# Side-chain swaps in a minibinder against Stage V sporulation protein S

The starting design was a 75-residue minibinder with five helices, modelled against a largely helical surface of bacterial Stage V sporulation protein S.

Target sequence: MEFLKVSSKSSPASVAGAIAGMVKDGVPVNMQCVGAGAVNQAIKAVAIARGFLIPTGFDISCAPIFSDILINGESRTAIRLSVYVHHLSIQSSDAAELLKDFQEVC

Starting binder sequence: SAEEFAELFEQPDVIQLMDAKAAGDLEGFLRSLRRLKREYRRTGDERILFVIKAMAIYLFQNGYEEEFRRFLRED

The binder's first helix lay along a stretch rich in small residues, with binder F5 over target G17 and G21, and binder F9 against target A13, A16, G17 and F52. Its fourth helix crossed the middle of the site, where binder F50, V51, A54 and M55 gathered around target F52, and binder I57 and Y58 met target P55. Binder helices three to five also covered the target's C-terminal region, including A95, L98, L99 and F102.

No binding was measured here, and every structure and outcome is a prediction. Each trial applied its swaps to the parent, meaning the best design up to that point.

## Trial 1: A to I at position 54

With A swapped to I at position 54, the complex was predicted to be far less stable. Binder A54 had rested against target F52, but the variant had no reliable pose. A branched side chain probably needed more room than this central position offered. The parent was kept.

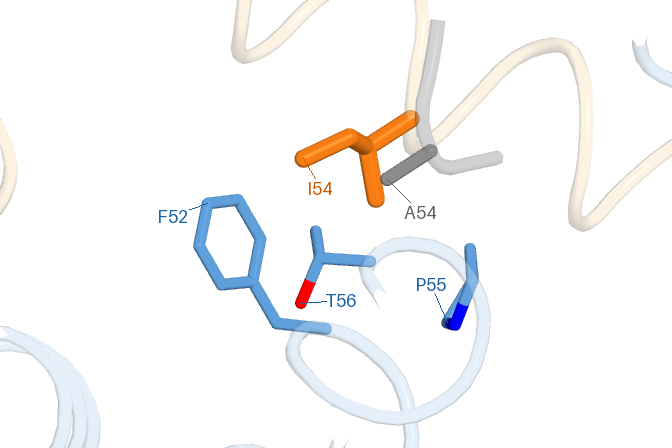
A to I at position 54, with the old side chain in gray, the new one in orange, and target F52, P55 and T56 in blue. Here and below, any dashes link polar atoms that lie close in one sampled model; a bond that most other predictions lack is treated as absent in the text.

## Trial 2: F to N at position 50

Under F to N at position 50, the modelled interface was about as strong as before. Binder F50 had touched target K24, F52 and T56, whereas asparagine only grazed F52. Binder F5 picked up target F52, perhaps compensating, although other contacts were lost too. The swap was not carried forward.

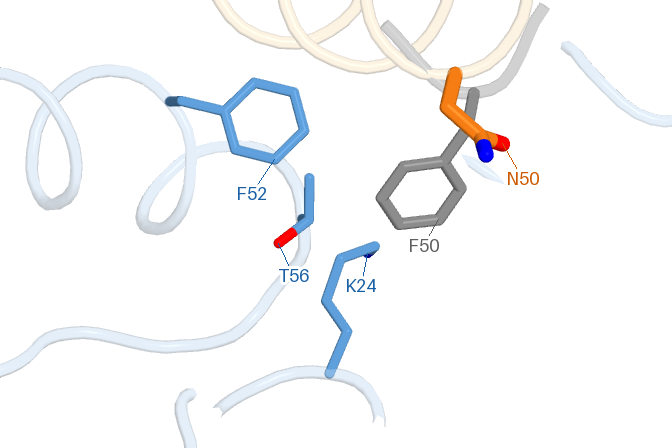
F to N at position 50, beside target K24, F52 and T56.

## Trial 3: F to N at position 5, I to T at position 52

The swaps evaluated were F to N at position 5 and I to T at position 52, and they gave a looser predicted binder. Binder N5 stayed on target G17 and G21 but lost K24, while binder T52 still met target F102. Both swaps put polar groups on nonpolar surfaces, where shedding water may have gone unrewarded. Their effects could not be separated, and the parent stayed.

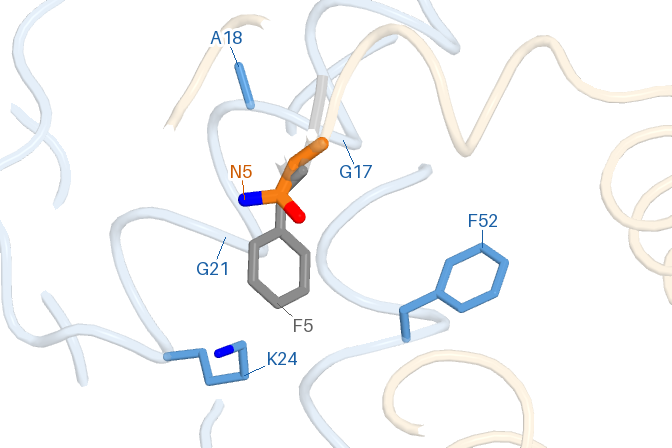
F to N at position 5, with target G17, G21 and K24 among the residues drawn.

## Trial 4: A to K at position 6, F to Q at position 9

Once the binder acquired A to K at position 6 and F to Q at position 9, the computed complex was far less stable. Binder A6 had faced target A18, and binder F9 had bridged target A13, A16, G17 and F52. No dependable pose emerged, so crowding by lysine and loss of the aromatic ring both remained possible causes. Neither swap was kept.

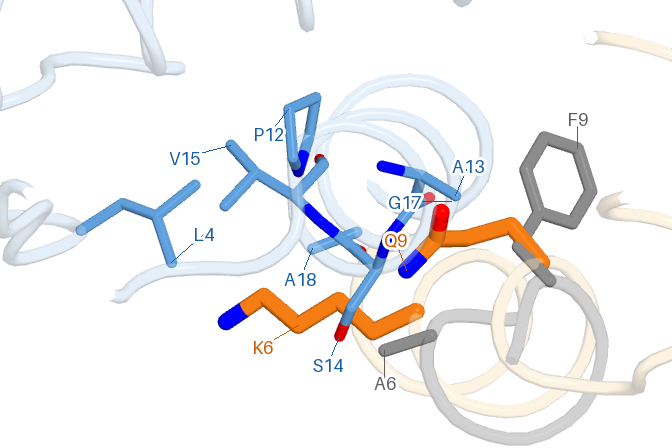
A to K at position 6 and F to Q at position 9, laid onto the parent's pose near target A13, S14, G17 and A18.

## Trial 5: I to L at position 57

Under I to L at position 57, the predicted interface became stronger. Leucine kept the contacts with target P55 and L99 and added A95. Binder Q61 also settled against target P55 and hydrogen-bonded to its backbone, while binder F60 left target D94. Leucine branches farther from the backbone than isoleucine and generally suits helices better, which may have improved the fit. This variant became the parent.

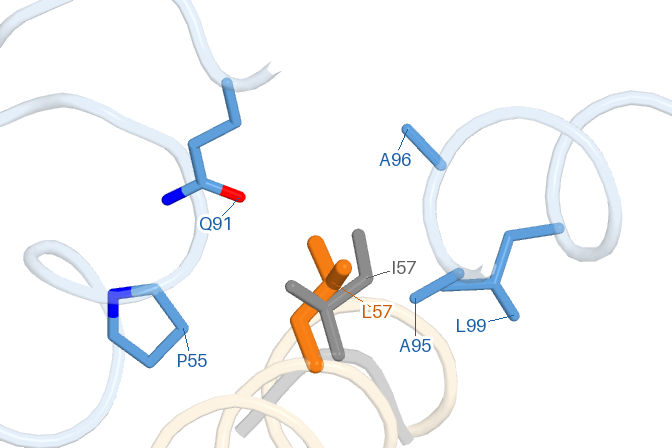
I to L at position 57, among target P55, Q91, A95, A96 and L99.

## Trial 6: K to T at position 37

The swap of K to T at position 37 produced a binder expected to hold more loosely than the parent. Binder K37 had lain against target F102, but threonine only brushed target C106, and binder L49 lost target F102 and Q103. The long hydrocarbon stem of lysine probably covered the ring in a way threonine could not. The parent was retained.

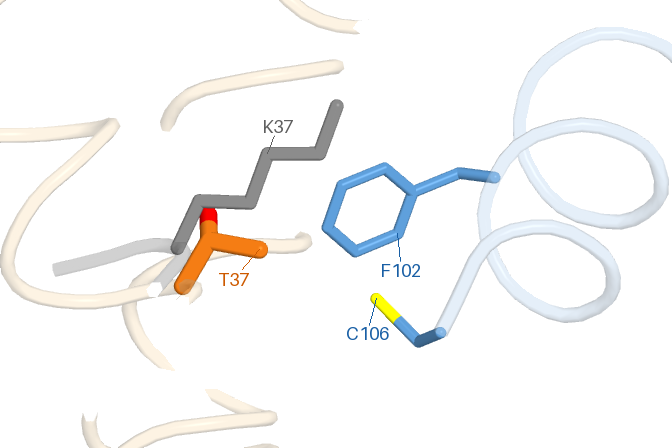
K to T at position 37, near target F102 and C106.

## Trial 7: L to I at position 57, Y to Q at position 58

With L to I at position 57 and Y to Q at position 58, the complex was predicted to be far less stable. Both parent residues had touched target P55, and the variant could not be placed with confidence. Binder I57 had been compatible with a pose in the starting design, so suspicion fell mainly on losing Y58, whose ring offered proline a favorable flat face. Both swaps were dropped.

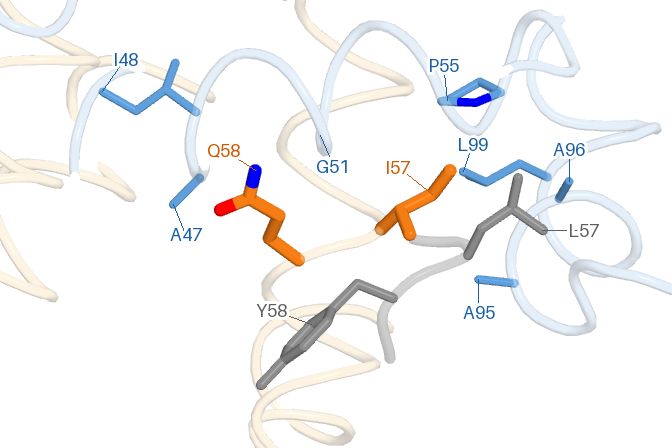
L to I at position 57 and Y to Q at position 58, with target residues including G51, P55, A95 and L99.

## Trial 8: Y to W at position 58

Under Y to W at position 58, the computed interface was neither clearly stronger nor weaker. Tryptophan met target P55 as tyrosine had, while binder A6 lost target A18. Either aromatic ring seemed able to cover the proline, with no evident return on the extra bulk. The parent kept its tyrosine.

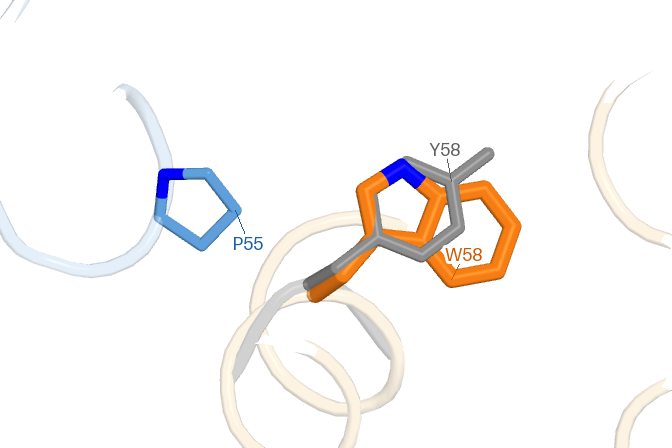
Y to W at position 58, beside target P55.

## Trial 9: F to L at position 5, A to N at position 6

This trial evaluated F to L at position 5 with A to N at position 6, and predicted binding was far looser. Binder L5 kept target G17 and G21 and traded K24 for A20. Binder N6 touched target S14 and A18, as alanine had in the parent. These modest contact changes did not explain so large a loss, though confining a polar amide may have been costly. The parent stood.

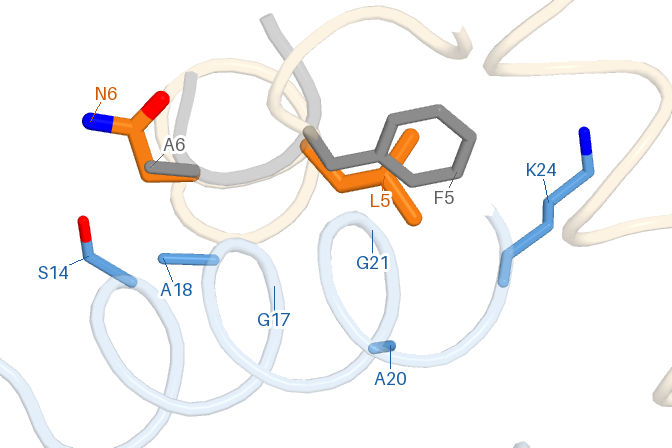
F to L at position 5 and A to N at position 6, along target S14, G17, A18, A20, G21 and K24.

## Trial 10: F to M at position 5, I to V at position 52, F to Y at position 60

When the binder took on F to M at position 5, I to V at position 52 and F to Y at position 60, the modelled complex was more stable. Binder M5 lay over target G17 and G21, without K24 in this model. Binder V52 kept target F102, and binder Y60 kept target A95. The contacts gave no clear reason for the gain, and no single swap could be credited. All three passed into the new parent.

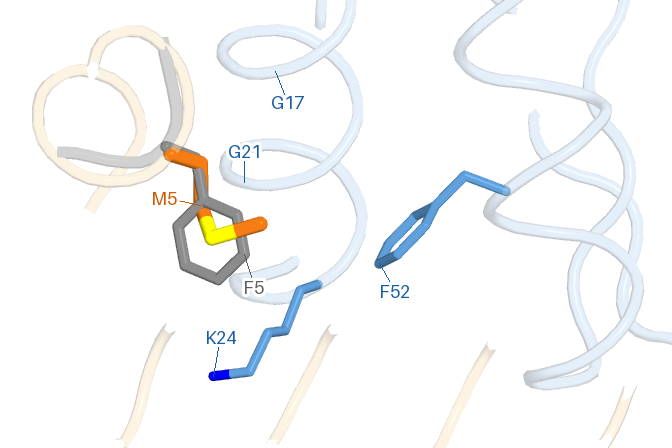
F to M at position 5, with target G17, G21, K24 and F52.

## Trial 11: A to W at position 54, Y to M at position 60

Under A to W at position 54 and Y to M at position 60, the predicted interface became far weaker. Binder A54 had touched target F52, and binder Y60 target A95, but the variant had no trustworthy pose. The result echoed the isoleucine trial and suggested crowding at position 54, without excluding a contribution from methionine. The parent was unchanged.

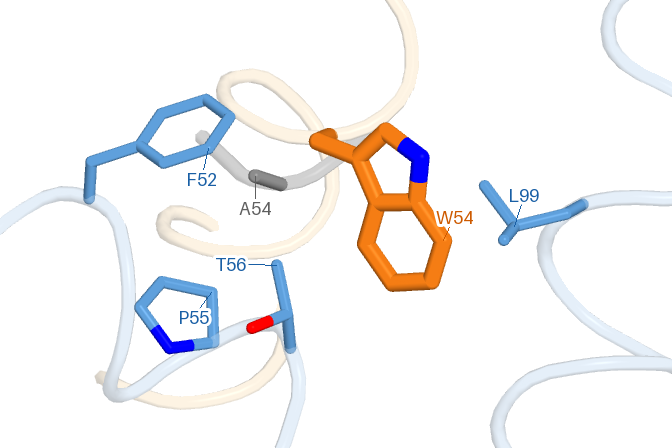
A to W at position 54, near target F52, P55, T56 and L99.

## Trial 12: R to E at position 47, F to W at position 50

The pair evaluated was R to E at position 47 and F to W at position 50, and it gave a tighter predicted binder. Binder R47 had made no consistent contact, whereas glutamate just reached target K24, a plausibly favorable pairing of charges. Binder W50 kept target K24, F52 and T56 and extended to A20 and L53. Binder M18 also gained target A13 and I48, while binder A54 eased off target F52. Charge, broader coverage or both may have helped, and this variant became the parent.

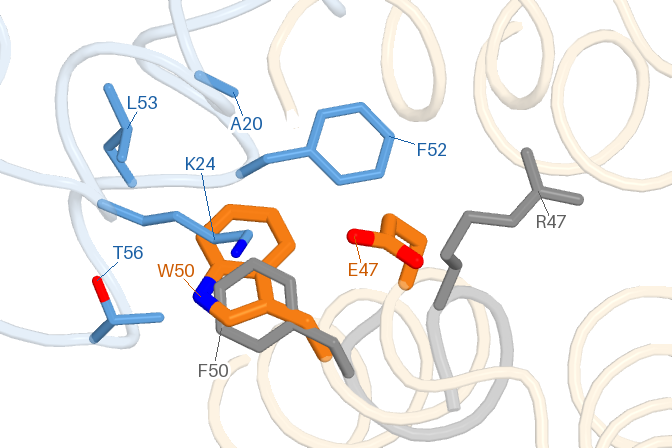
R to E at position 47 and F to W at position 50, with target A20, K24, F52, L53 and T56.

## Trial 13: F to M at position 9, A to E at position 56

Given F to M at position 9 and A to E at position 56, the complex was computed to be far less stable. Binder M9 held target A13 and F52 but lost A16 and G17. Binder A56 had skimmed target L99, while glutamate skimmed target F102, from which binder K37 and L49 withdrew. Reduced coverage and a charge beside a hydrophobic patch were both plausible causes. Neither swap was retained.

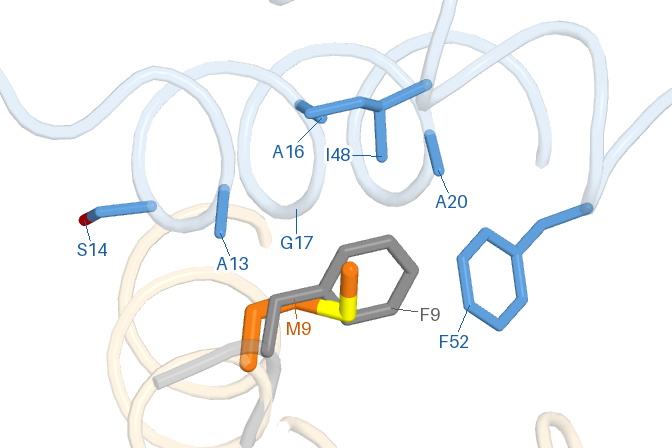
F to M at position 9, with target residues including A13, A16, G17 and F52.

## Trial 14: F to V at position 9, L to D at position 49

Under F to V at position 9 and L to D at position 49, the modelled interface became far weaker. No reliable pose was found. Valine was probably too short to span from target A13 to F52 as binder F9 had, and aspartate put a charge where binder L49 had met target F102 and Q103. Either could have caused the loss, and the parent stayed.

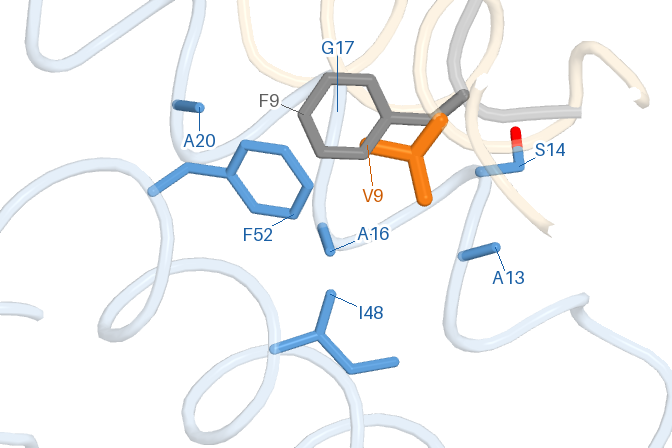
F to V at position 9, laid onto the parent's pose near target A13, A16, G17 and F52.

## Trial 15: M to I at position 18, W to F at position 50

Evaluated together, M to I at position 18 and W to F at position 50 gave about as tight a predicted binder as the parent. Binder I18 kept target I48 and F52 but lost A13, and binder F50 retained only target K24 and T56. Binder E10 moved its hydrogen bond from target S11 to S14, and the backbone of binder A6 also bonded to S14. The even result cautioned against crediting tryptophan alone for the earlier gain. The swaps were not adopted.

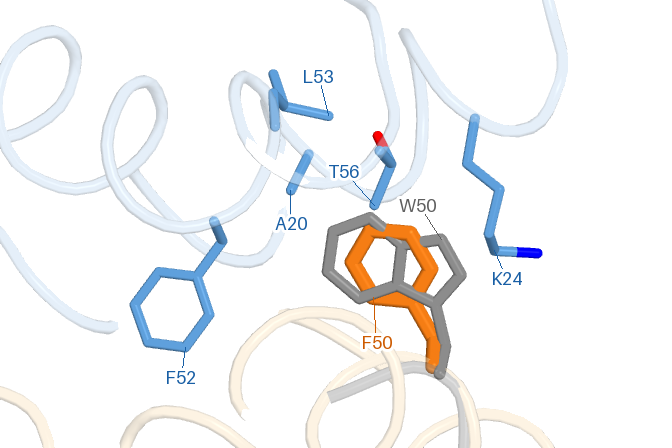
W to F at position 50, beside target A20, K24, F52, L53 and T56.

## Trial 16: A to Y at position 54

With A swapped to Y at position 54, the predicted complex was far less stable. Alanine had lightly touched target F52, P55 and T56, whereas tyrosine leaned on T56. Some contacts appeared elsewhere, but binder W50 lost target A20 and L53, and binder M18 lost target A13. The ring probably disturbed the seating of the surrounding side chains. The parent was kept.

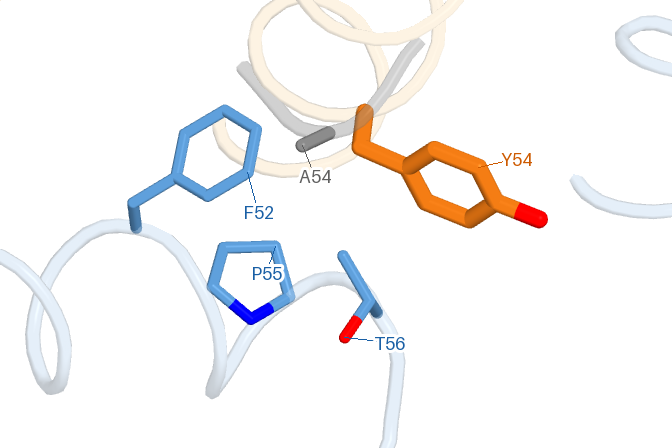
A to Y at position 54, with target F52, P55 and T56.

## Trial 17: E to Q at position 10

Under E to Q at position 10, the computed interface stayed about as strong. Binder E10 had hydrogen-bonded to target S11 and the backbone of S14, while glutamine simply rested against S14. Those bonds apparently added little, perhaps because water could replace them. The parent remained in place.

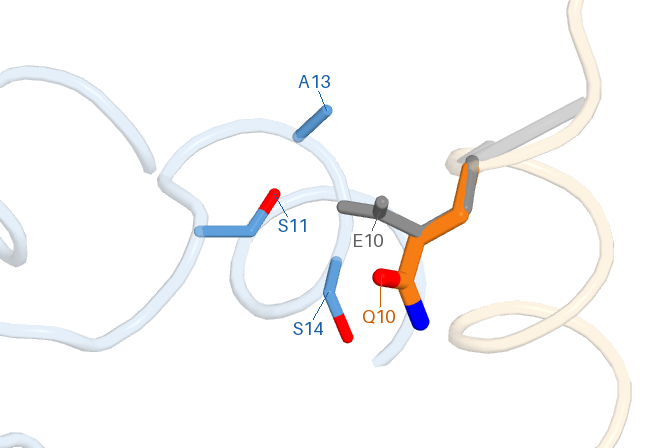
E to Q at position 10, near target S11, A13 and S14.

## The final design

The best design overall came from trial 12 and was predicted to bind far better than the start. It carried F to M at position 5, R to E at position 47, F to W at position 50, I to V at position 52, I to L at position 57 and F to Y at position 60.

Final binder sequence: SAEEMAELFEQPDVIQLMDAKAAGDLEGFLRSLRRLKREYRRTGDEEILWVVKAMALYLYQNGYEEEFRRFLRED

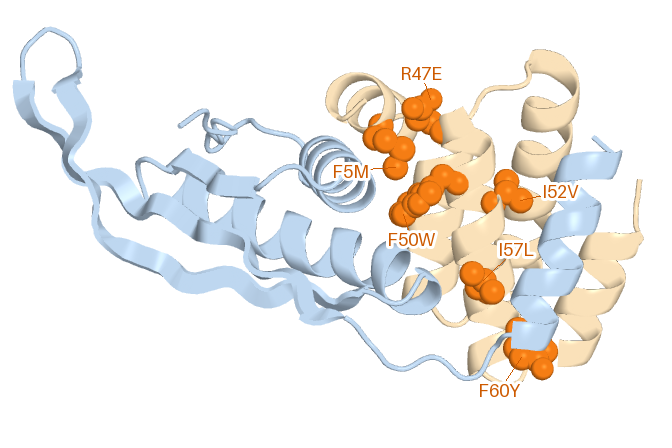
The whole final complex, with the target in pale blue, the binder in pale orange and the side chains that differ from the start as orange spheres.

## What the target wants from a binder

The predictions favored close, mostly nonpolar coverage of three target areas: the small residues from A13 to G21, the patch around F52 and P55, and the helix face from A95 to F102.

Single swaps gave the firmest guidance. They favored alanine at binder position 54, leucine over isoleucine at 57, and the long lysine over threonine at 37. Combined swaps suggested keeping phenylalanine at binder position 9 and an aromatic ring at 58, where tyrosine and tryptophan performed alike. Binder M5, V52 and Y60 were favored only as a group, and E47 and W50 only as a pair. Binder position 50 tolerated quite different side chains, and the hydrogen bonds from position 10 appeared dispensable.

The clearest thing to avoid, by these predictions, was bulk at binder position 54. Designs also fared worse with larger polar residues at binder position 6, or polar or charged ones at 5, 49, 52 and 56, although each of those came with a second swap and its individual cost remained uncertain.